Designing a nanobody against O13800

The nanobody covers a patch of strands and neighbouring helices on its target, the protein with UniProt accession O13800. Every structure and outcome here comes from prediction, and none is measured.

Target sequence: MNQVTQFSGNSANLMLYWILKSYYSRFDRIMWIDTLGTFNPAALPLPCLEKTMLVRSFDAQGLKDAVDELESNLKSSEDQAYALCIDSFSNPIGLLMAQGNISFAHAFMMTLGRKCRILTRKFRLAVYLSTSLVYIKQLHLSKPALGNSWPFCLDHSYILEDQQHNKCLVHCNQSRKDLLGCSQLFLLLKGSFTHEYLTIDFYNGTPVSVSSKLHVSPSLYHSSTLNSPS

Starting nanobody: DVQLVESGGGLVQPGGSLRLSCAASGRTFSSYAVGWFRQAPGKEREFIGAISGSGGSTYYAVSEKGRFTISRDNSKNTLYLQMNSLRPEDTAVYYCAAKEYFTAVFYSDYDYWGQGTLVTVSS

Modelled complex:
């Protein structure tokens, strides 16, 4: 709770549903910011939906306005626990960058990311973000979008690698704080941090089980060096 | 100040659709966040959703499971609620409401309210 966690990859939004399905009882309120128009209410139990506010925002300003609205809610109800899910954070930022002023888009993104992190320190707030991956040809690897400065706004970053048969590998990409930081998601999902990778089984876009499985993807080994706890 | 008048309510069969309108009068409609609520007989008033002044963000209580869509047309000073796949339990008086600043309280602290429009879903 009180942390900013990023999931990157094509299946990243399914991890957001899994987190809420598993842990909605820990939160009094949930805000889901849907920037793609793809929110699926069938993926969550009714008690979770009853405490969820869906925000549909398709540009960066709408994303900022929704976070500002959340801040106002947190200030008026400081003893309540909140979850913020943003699916996807990278899409509206990418659209802003495509408008041509990259420096403005970068400053906007970093200001918003820092605000999210500050809110998790001031209030009982957990923030879960989904972002895309980008392939870096010169390095022959994929890494989370939004560039080299963005990880400074995150406490944890995980990369989801799609597998056959509705499975997904979860790789820890970043932990800022300690030897156990990369295993915090594994702790939540499995109750153990001895495994570097988790396999999550999905049924109709809903996570149904978590197992420990060691799989190694060459494209992901190199993407974790920015966020290694060394 | 803003004054709000709902319209478009009436009798509709289950599975049907209905669009409610809320006409606003007063200065600077675009500076208000506006929302829809409903109250069924014997029940508490229920938040449905809201839309920012610019119309760039819409907010929904997800219990209706995506059947309702909120929009606004600032050139006509009008808020809309599109309701699809209506069911008898959607029978209620529907209210529009406005608040001068977009604040954090998802279902309360609206400053201005319409008189309501009755929607009846019955075969």
């Amino acid at each position: 709770m009180n942390q900013v966690t990023q999931f990157s990859g094509n299946s990243a939004n399914l991890m957001l549903y899994w987190i809420l399905k598993s842990y909605y009882s820990r939160f009094d309120r949930i805000m889901w910011i849907d920037t793609l128009g793809t929110f699926n209410p069938a993926a969550l139990p009714l008690p979770c939906l009853e405490k969820t506010m869906l925000v549909r925002s398709f540009d960066a300003q709408g994303l900022k306005d929704a976070v500002d609205e959340l801040e106002s809610n947190l200030k008026s109800s400081e003893d309540q626990a909140y979850a913020l899910c943003i699916d996807s954070f990278s899409n509206p930022i990418g659209l802003l960058m495509a408008q041509g002023n990259i420096s403005f888009a970068h400053a906007f993104m970093m200001t918003l990311g820092r605000k999210c992190r500050i809110l998790t320190r001031k209030f009982r707030l957990a923030v879960y973000l989904s972002t895309s991956l980008v392939y870096i040809k010169q390095l022959h690897l994929s890494k989370p979008a939004l560039g080299n400065s963005w990880p400074f706004c995150l406490d944890h970053s995980y990369i989801l690698e799609d597998q056959q048969h509705n499975k997904c590998l979860v790789h820890c990409n970043q932990s800022r704080k300690d030897l156990l930081g990369c295993s915090q998601l594994f702790l939540l999902l499995k109750g153990s941090f001895t495994h570097e990778y988790l396999t999550i089984d999905f049924y109709n876009g809903t996570p149904v089980s978590v197992s420990s499985k060691l799989h190694v993807s060459p494209s992901l080994y190199h993407s974790s060096t920015l966020n290694s706890p060394s | 100040d803003v004054q709000l008048v709902e319209s478009g309510g009436g009798l509709v069969q289950p599975g049907g659709s209905l669009r409610l309108s809320c006409a606003a009068s007063g200065r600077t409609f675009s500076s208000y966040a506006v929302g829809w609520f409903r109250q069924a007989p014997g029940k508490e008033r229920e938040f449905i959703g809201a839309i920012s002044g610019s119309g760039g963000s819409t907010y929904y209580a997800v219990s209706e499971k995506g059947r309702f869509t909120i929009s606004r047309d600032n050139s006509k000073n009008t808020l809309y609620l599109q309701m699809n796949s209506l069911r008898p339990e959607d029978t209620a008086v529907y209210y529009c409401a406005a608040k001068e600043y977009f604040t954090a309280v998802f279902y309360s602290d609206y400053d201005y309210w319409g008189q309501g429009t009755l929607v009846t879903v019955s075969s």

Numbering runs sequentially along each chain, not by an antibody scheme. At the start, binder Thr58 and Tyr60 pair backbones with target Arg56 and Leu54, while binder Phe47, Tyr59 and Phe106 surround target Met53. Each design mutates the parent, the best nanobody so far.

1. What comes of isoleucine, serine and glutamate in place of Val105, Phe106 and Ser108 in CDR3? Phe106 rests on target Met31, Met53, Glu69 and Asn73, while the other two make little contact. The design is probably a poorer predicted binder and is dropped. No reliable pose emerges; losing the aromatic ring is a plausible cause, though it is not isolated.

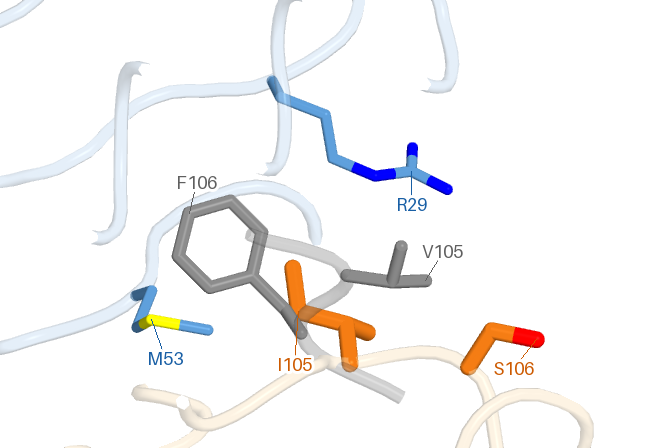
Isoleucine and serine in place of Val105 and Phe106 near target Arg29 and Met53, with the parent overlaid on the new pose, old side chains gray, new ones orange and target residues blue. Dashes in these pictures mark polar contacts in a single prediction; some don't hold up in repeat predictions, and the text doesn't count them.

2. What about tryptophan in place of Phe106, on that same methionine patch? This is a better predicted binder and becomes the parent. Trp106 keeps target Met31, Met53 and Asn73 and adds Arg29, Ile30 and Tyr82, while binder Val105 engages target Glu69. The larger ring probably covers the patch more fully.

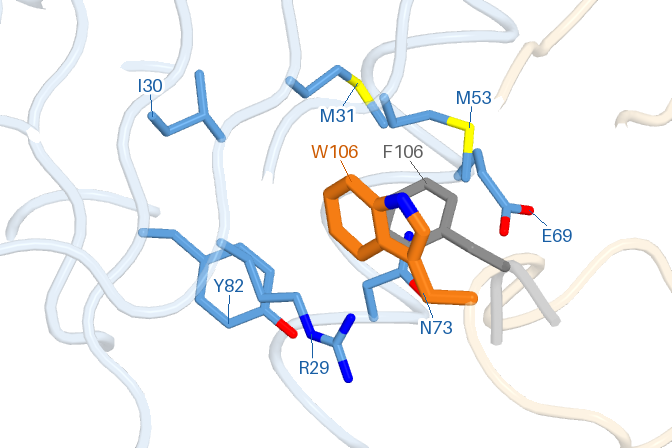
Tryptophan in place of Phe106, with target Arg29, Met31, Met53 and Tyr82.

3. How do arginine, aspartate and serine fare in place of Ser54, Thr58 and Trp106? In CDR2, Ser54 grazes target Asp65 and Thr58 pairs with target Arg56; Trp106 covers the methionines. The combination is predicted to be damaging, so the parent stays. Arg54 and Asp58 form salt bridges with target Asp65 and Arg56, but these apparently cannot offset the packing lost with Ser106.

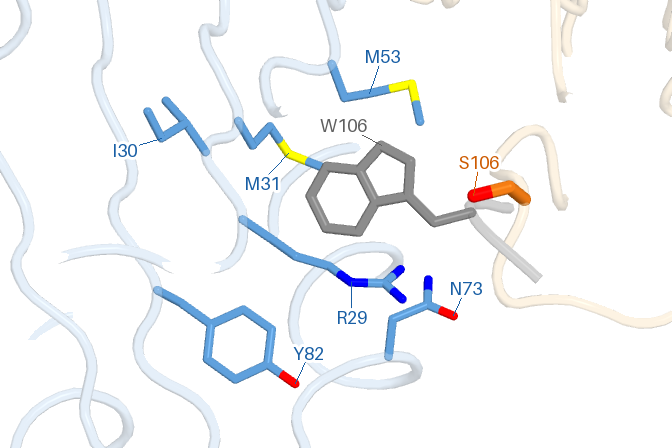
Serine in place of Trp106, with target Arg29, Met31, Met53 and Asn73.

4. What if serine stands in place of Trp106 and tryptophan in place of Tyr107? Beside the well-packed Trp106, Tyr107 only brushes target Arg29 and Asn73. The result is probably a poorer predicted binder and is set aside. Trp107 reaches target Arg29 and Met53 but not Met31, suggesting that a ring next door is only a partial substitute.

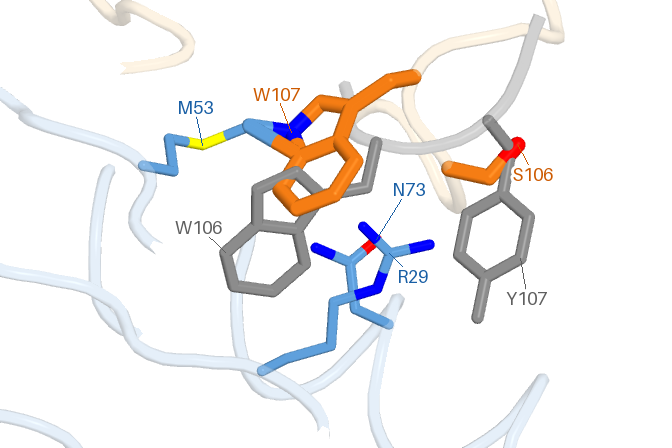
Serine and tryptophan in place of Trp106 and Tyr107, with target Arg29, Met53 and Asn73.

5. What does arginine do in place of Ser52, a CDR2 residue with no lasting target contact? The mutation is predicted to be advantageous and joins Trp106 in the parent. Arg52 forms a salt bridge with target Glu69. Its long, positive side chain likely spans a gap to the acidic helix that serine cannot.

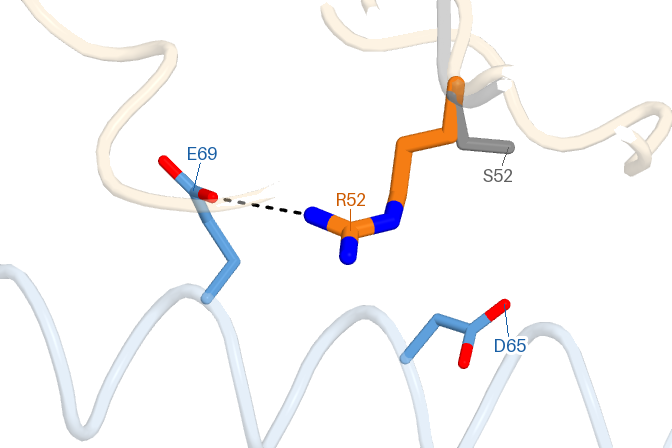
Arginine in place of Ser52, with target Asp65 and Glu69.

6. How does leucine fare in place of Trp106, which lies against target Arg29, Met31, Met53 and Asn73? It probably makes a poorer predicted binder, so tryptophan stays. Leu106 touches target Met53 and Glu69 but misses the other three. Hydrophobicity alone seems insufficient without a broad ring.

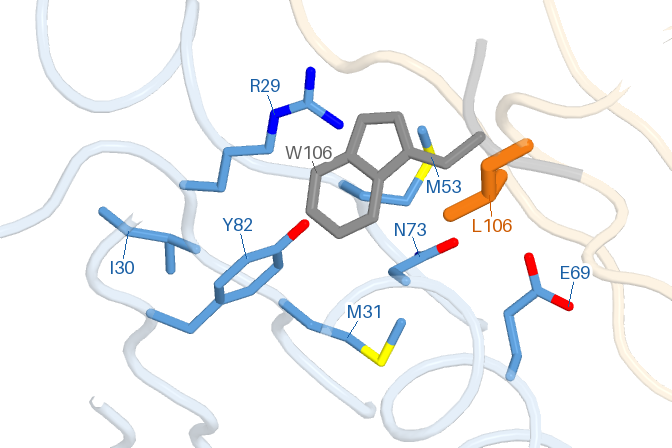
Leucine in place of Trp106, with target Arg29, Met31, Met53 and Glu69.

7. What follows from serine, arginine and serine in place of Arg52, Ala104 and Trp106? Arg52 bridges to target Glu69, Ala104 skims that helix, and Trp106 covers the methionines. This is a far poorer predicted binder and is discarded. Arg104 meets target Asn73 and makes a backbone hydrogen bond to Glu69, but neither serine holds a contact. Losing both salt bridge and ring probably outweighs that gain.

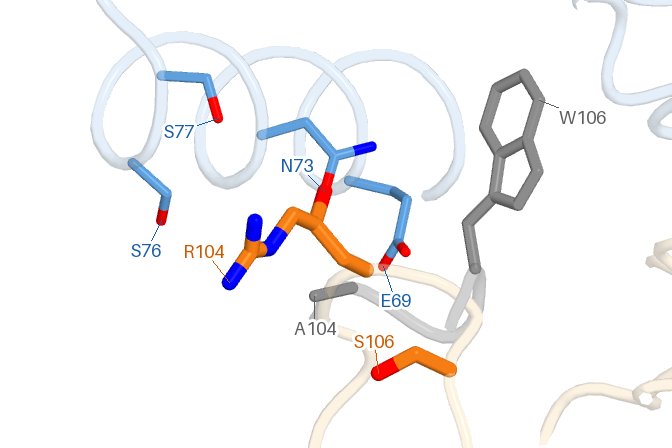
Arginine and serine in place of Ala104 and Trp106, with target Glu69, Asn73 and Ser76.

8. And serine in place of both Arg52 and Trp106, with isoleucine in place of Val62? The first two supply the salt bridge and ring, while framework Val62 nestles against target Leu49, Thr52 and Leu54. The parent stays, as this is probably a poorer predicted binder. The pose shifts, taking Ile62 to target Ser72 and binder Ser52 to target Glu50. Lost anchors or the bulkier isoleucine could be responsible.

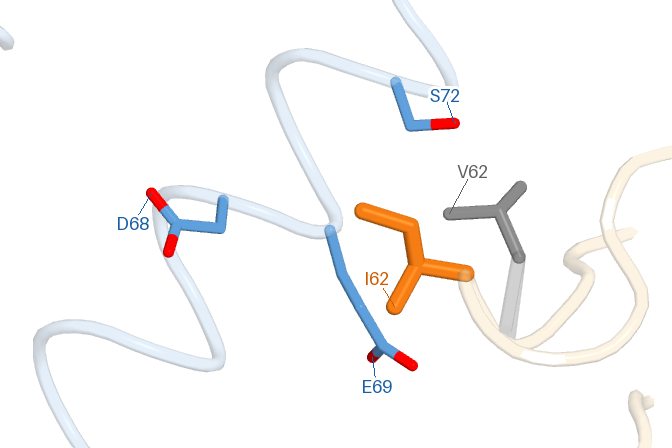
Isoleucine in place of Val62, with target Asp68, Glu69 and Ser72.

9. What happens with glutamate in place of Thr58, whose backbone pairs with target Arg56? The design is a better predicted binder and becomes the parent. Glu58 preserves the backbone bond and adds a salt bridge to the same arginine, which likely reinforces the strand pairing.

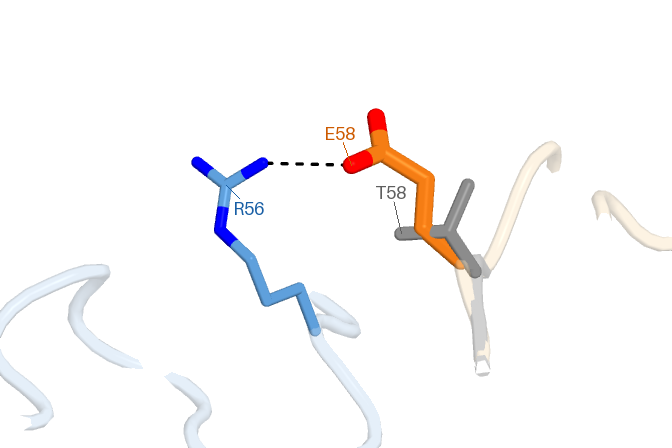
Glutamate in place of Thr58, with target Arg56.

10. What of serine and asparagine in place of Gly53 and Gly56, CDR2 residues without stable target contacts? The pair is predicted to be damaging and is not kept. Asn56 hydrogen-bonds to target Phe58 and Asp59, while binder Ser57 trades its bond to target Ser57 for one to Gly62, and binder Tyr60 loses packing against target Leu54. These mixed changes do not clearly explain the result; the loop may need glycine's flexibility.

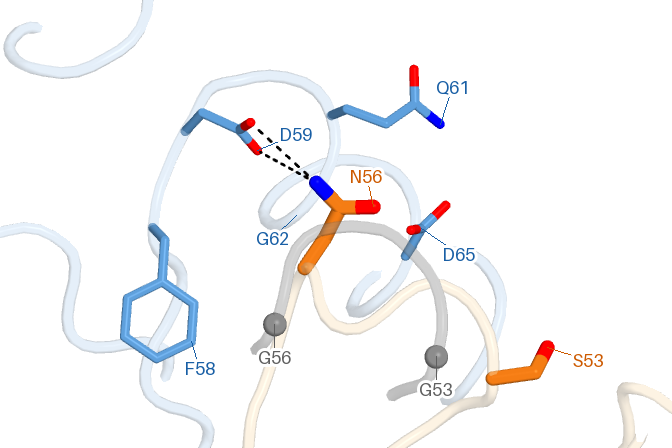
Serine and asparagine in place of Gly53 and Gly56, with target Phe58, Asp59 and Asp65.

11. How do serine, threonine and leucine perform in place of Arg52, Glu58 and Trp106? The old residues hold target Glu69, Arg56 and the methionine patch, respectively. Probably a poorer predicted binder, this design is dropped. Both salt bridges vanish and Leu106 misses target Arg29 and Met31, losses that new hydrogen bonds seem not to repay.

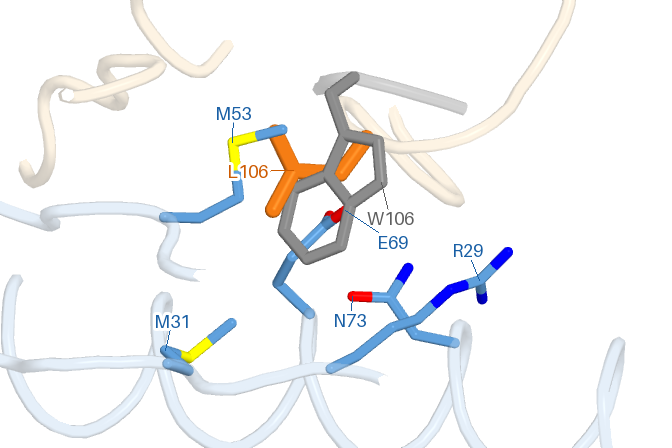
Leucine in place of Trp106, with target Met31, Met53, Glu69 and Asn73.

12. What about threonine in place of Arg52, with serine in place of both Gly53 and Trp106? Arg52 touches target Asp65 and Glu69, Gly53 has no regular partner, and Trp106 spans the methionines. These mutations are predicted to be damaging, and the parent stands. Of the new residues, only Ser106 holds a contact, a backbone hydrogen bond to target Glu69. The missing charge and ring are the likely causes.

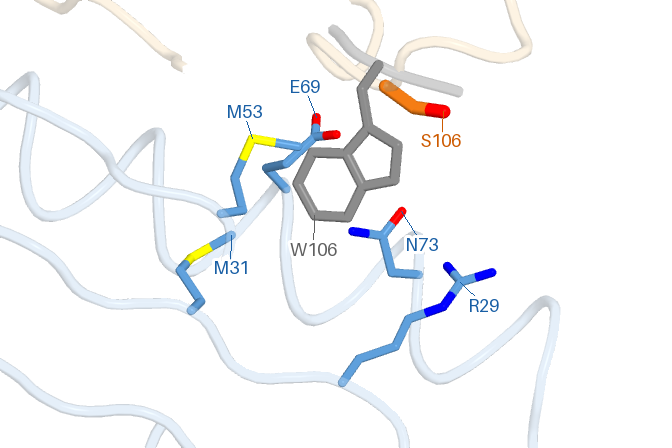
Serine in place of Trp106, with target Met31, Met53 and Glu69.

13. What does asparagine do in place of Tyr59, the CDR2 ring lying across target Met53, Val55 and Glu69? It gives a far poorer predicted binder, so tyrosine stays. The nanobody can no longer be placed with confidence. A small polar side chain presumably cannot replace the ring's packing in the middle of the interface.

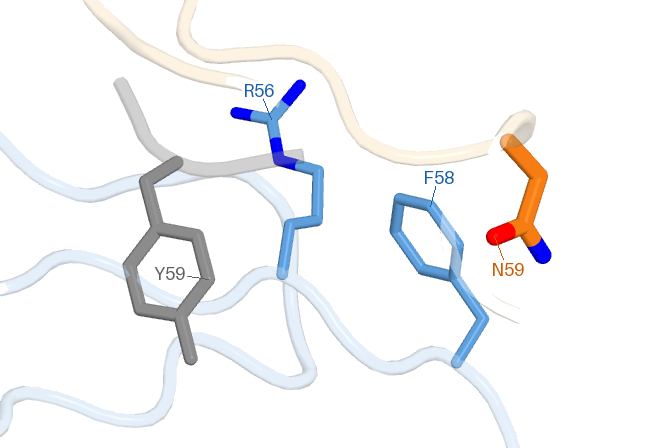
Asparagine in place of Tyr59, with target Arg56 and Phe58.

14. What results from threonine, phenylalanine and tyrosine in place of Ser57, Tyr59 and Lys65? Binder Ser57 hydrogen-bonds to target Ser57, Tyr59 covers target Met53 and Val55, and framework Lys65 leans on target Leu46 and Leu49. The set is predicted to be damaging and is not kept. Phe59 retains the ring's contacts, but Thr57 turns to target Asp65, and Tyr65 meets target Phe39, Pro41, Leu54 and Arg56. Binder Arg52 loses its salt bridge and binder Phe47 leaves target Met53. That rearrangement may be the cost, though no single mutation can be blamed.

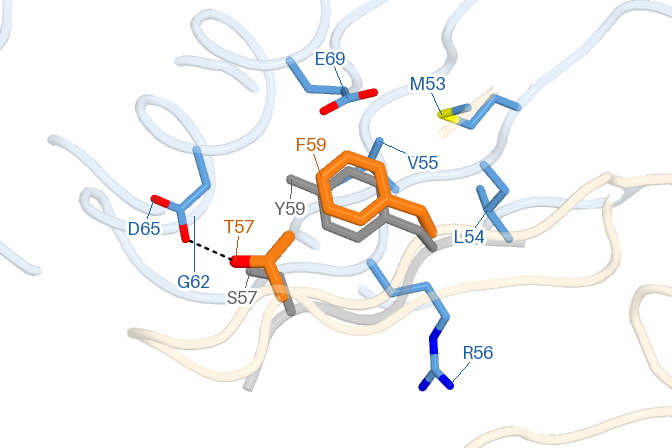
Threonine and phenylalanine in place of Ser57 and Tyr59, with target Met53, Val55, Asp65 and Glu69.

The best overall is design 9, with arginine in place of Ser52, glutamate in place of Thr58 and tryptophan in place of Phe106. It is a far better predicted binder than the start, and its interface is modelled with moderate confidence.

Final nanobody: DVQLVESGGGLVQPGGSLRLSCAASGRTFSSYAVGWFRQAPGKEREFIGAIRGSGGSEYYAVSEKGRFTISRDNSKNTLYLQMNSLRPEDTAVYYCAAKEYFTAVWYSDYDYWGQGTLVTVSS

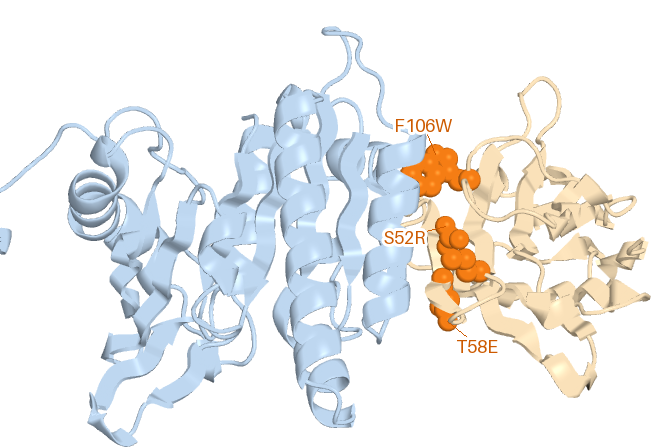
The final complex, with the target pale blue, the binder pale orange and the mutated side chains as orange spheres.

The predictions favor an aromatic core flanked by complementary charges. On the binder, that means tryptophan at 106 over target Met31 and Met53, and the Tyr59 ring over target Met53 and Val55. It also means arginine at 52 facing target Glu69, and glutamate at 58 facing target Arg56. Backbone pairing through binder residues 58, 60 and 62, with framework packing from Phe47, Val62 and Lys65, completes the interface. The predictions disfavor asparagine at 59 and probably leucine at 106, and every combination with serine at 106 falls short. They also caution against replacing both Gly53 and Gly56, and against gaining peripheral contacts at the expense of the rings or salt bridges.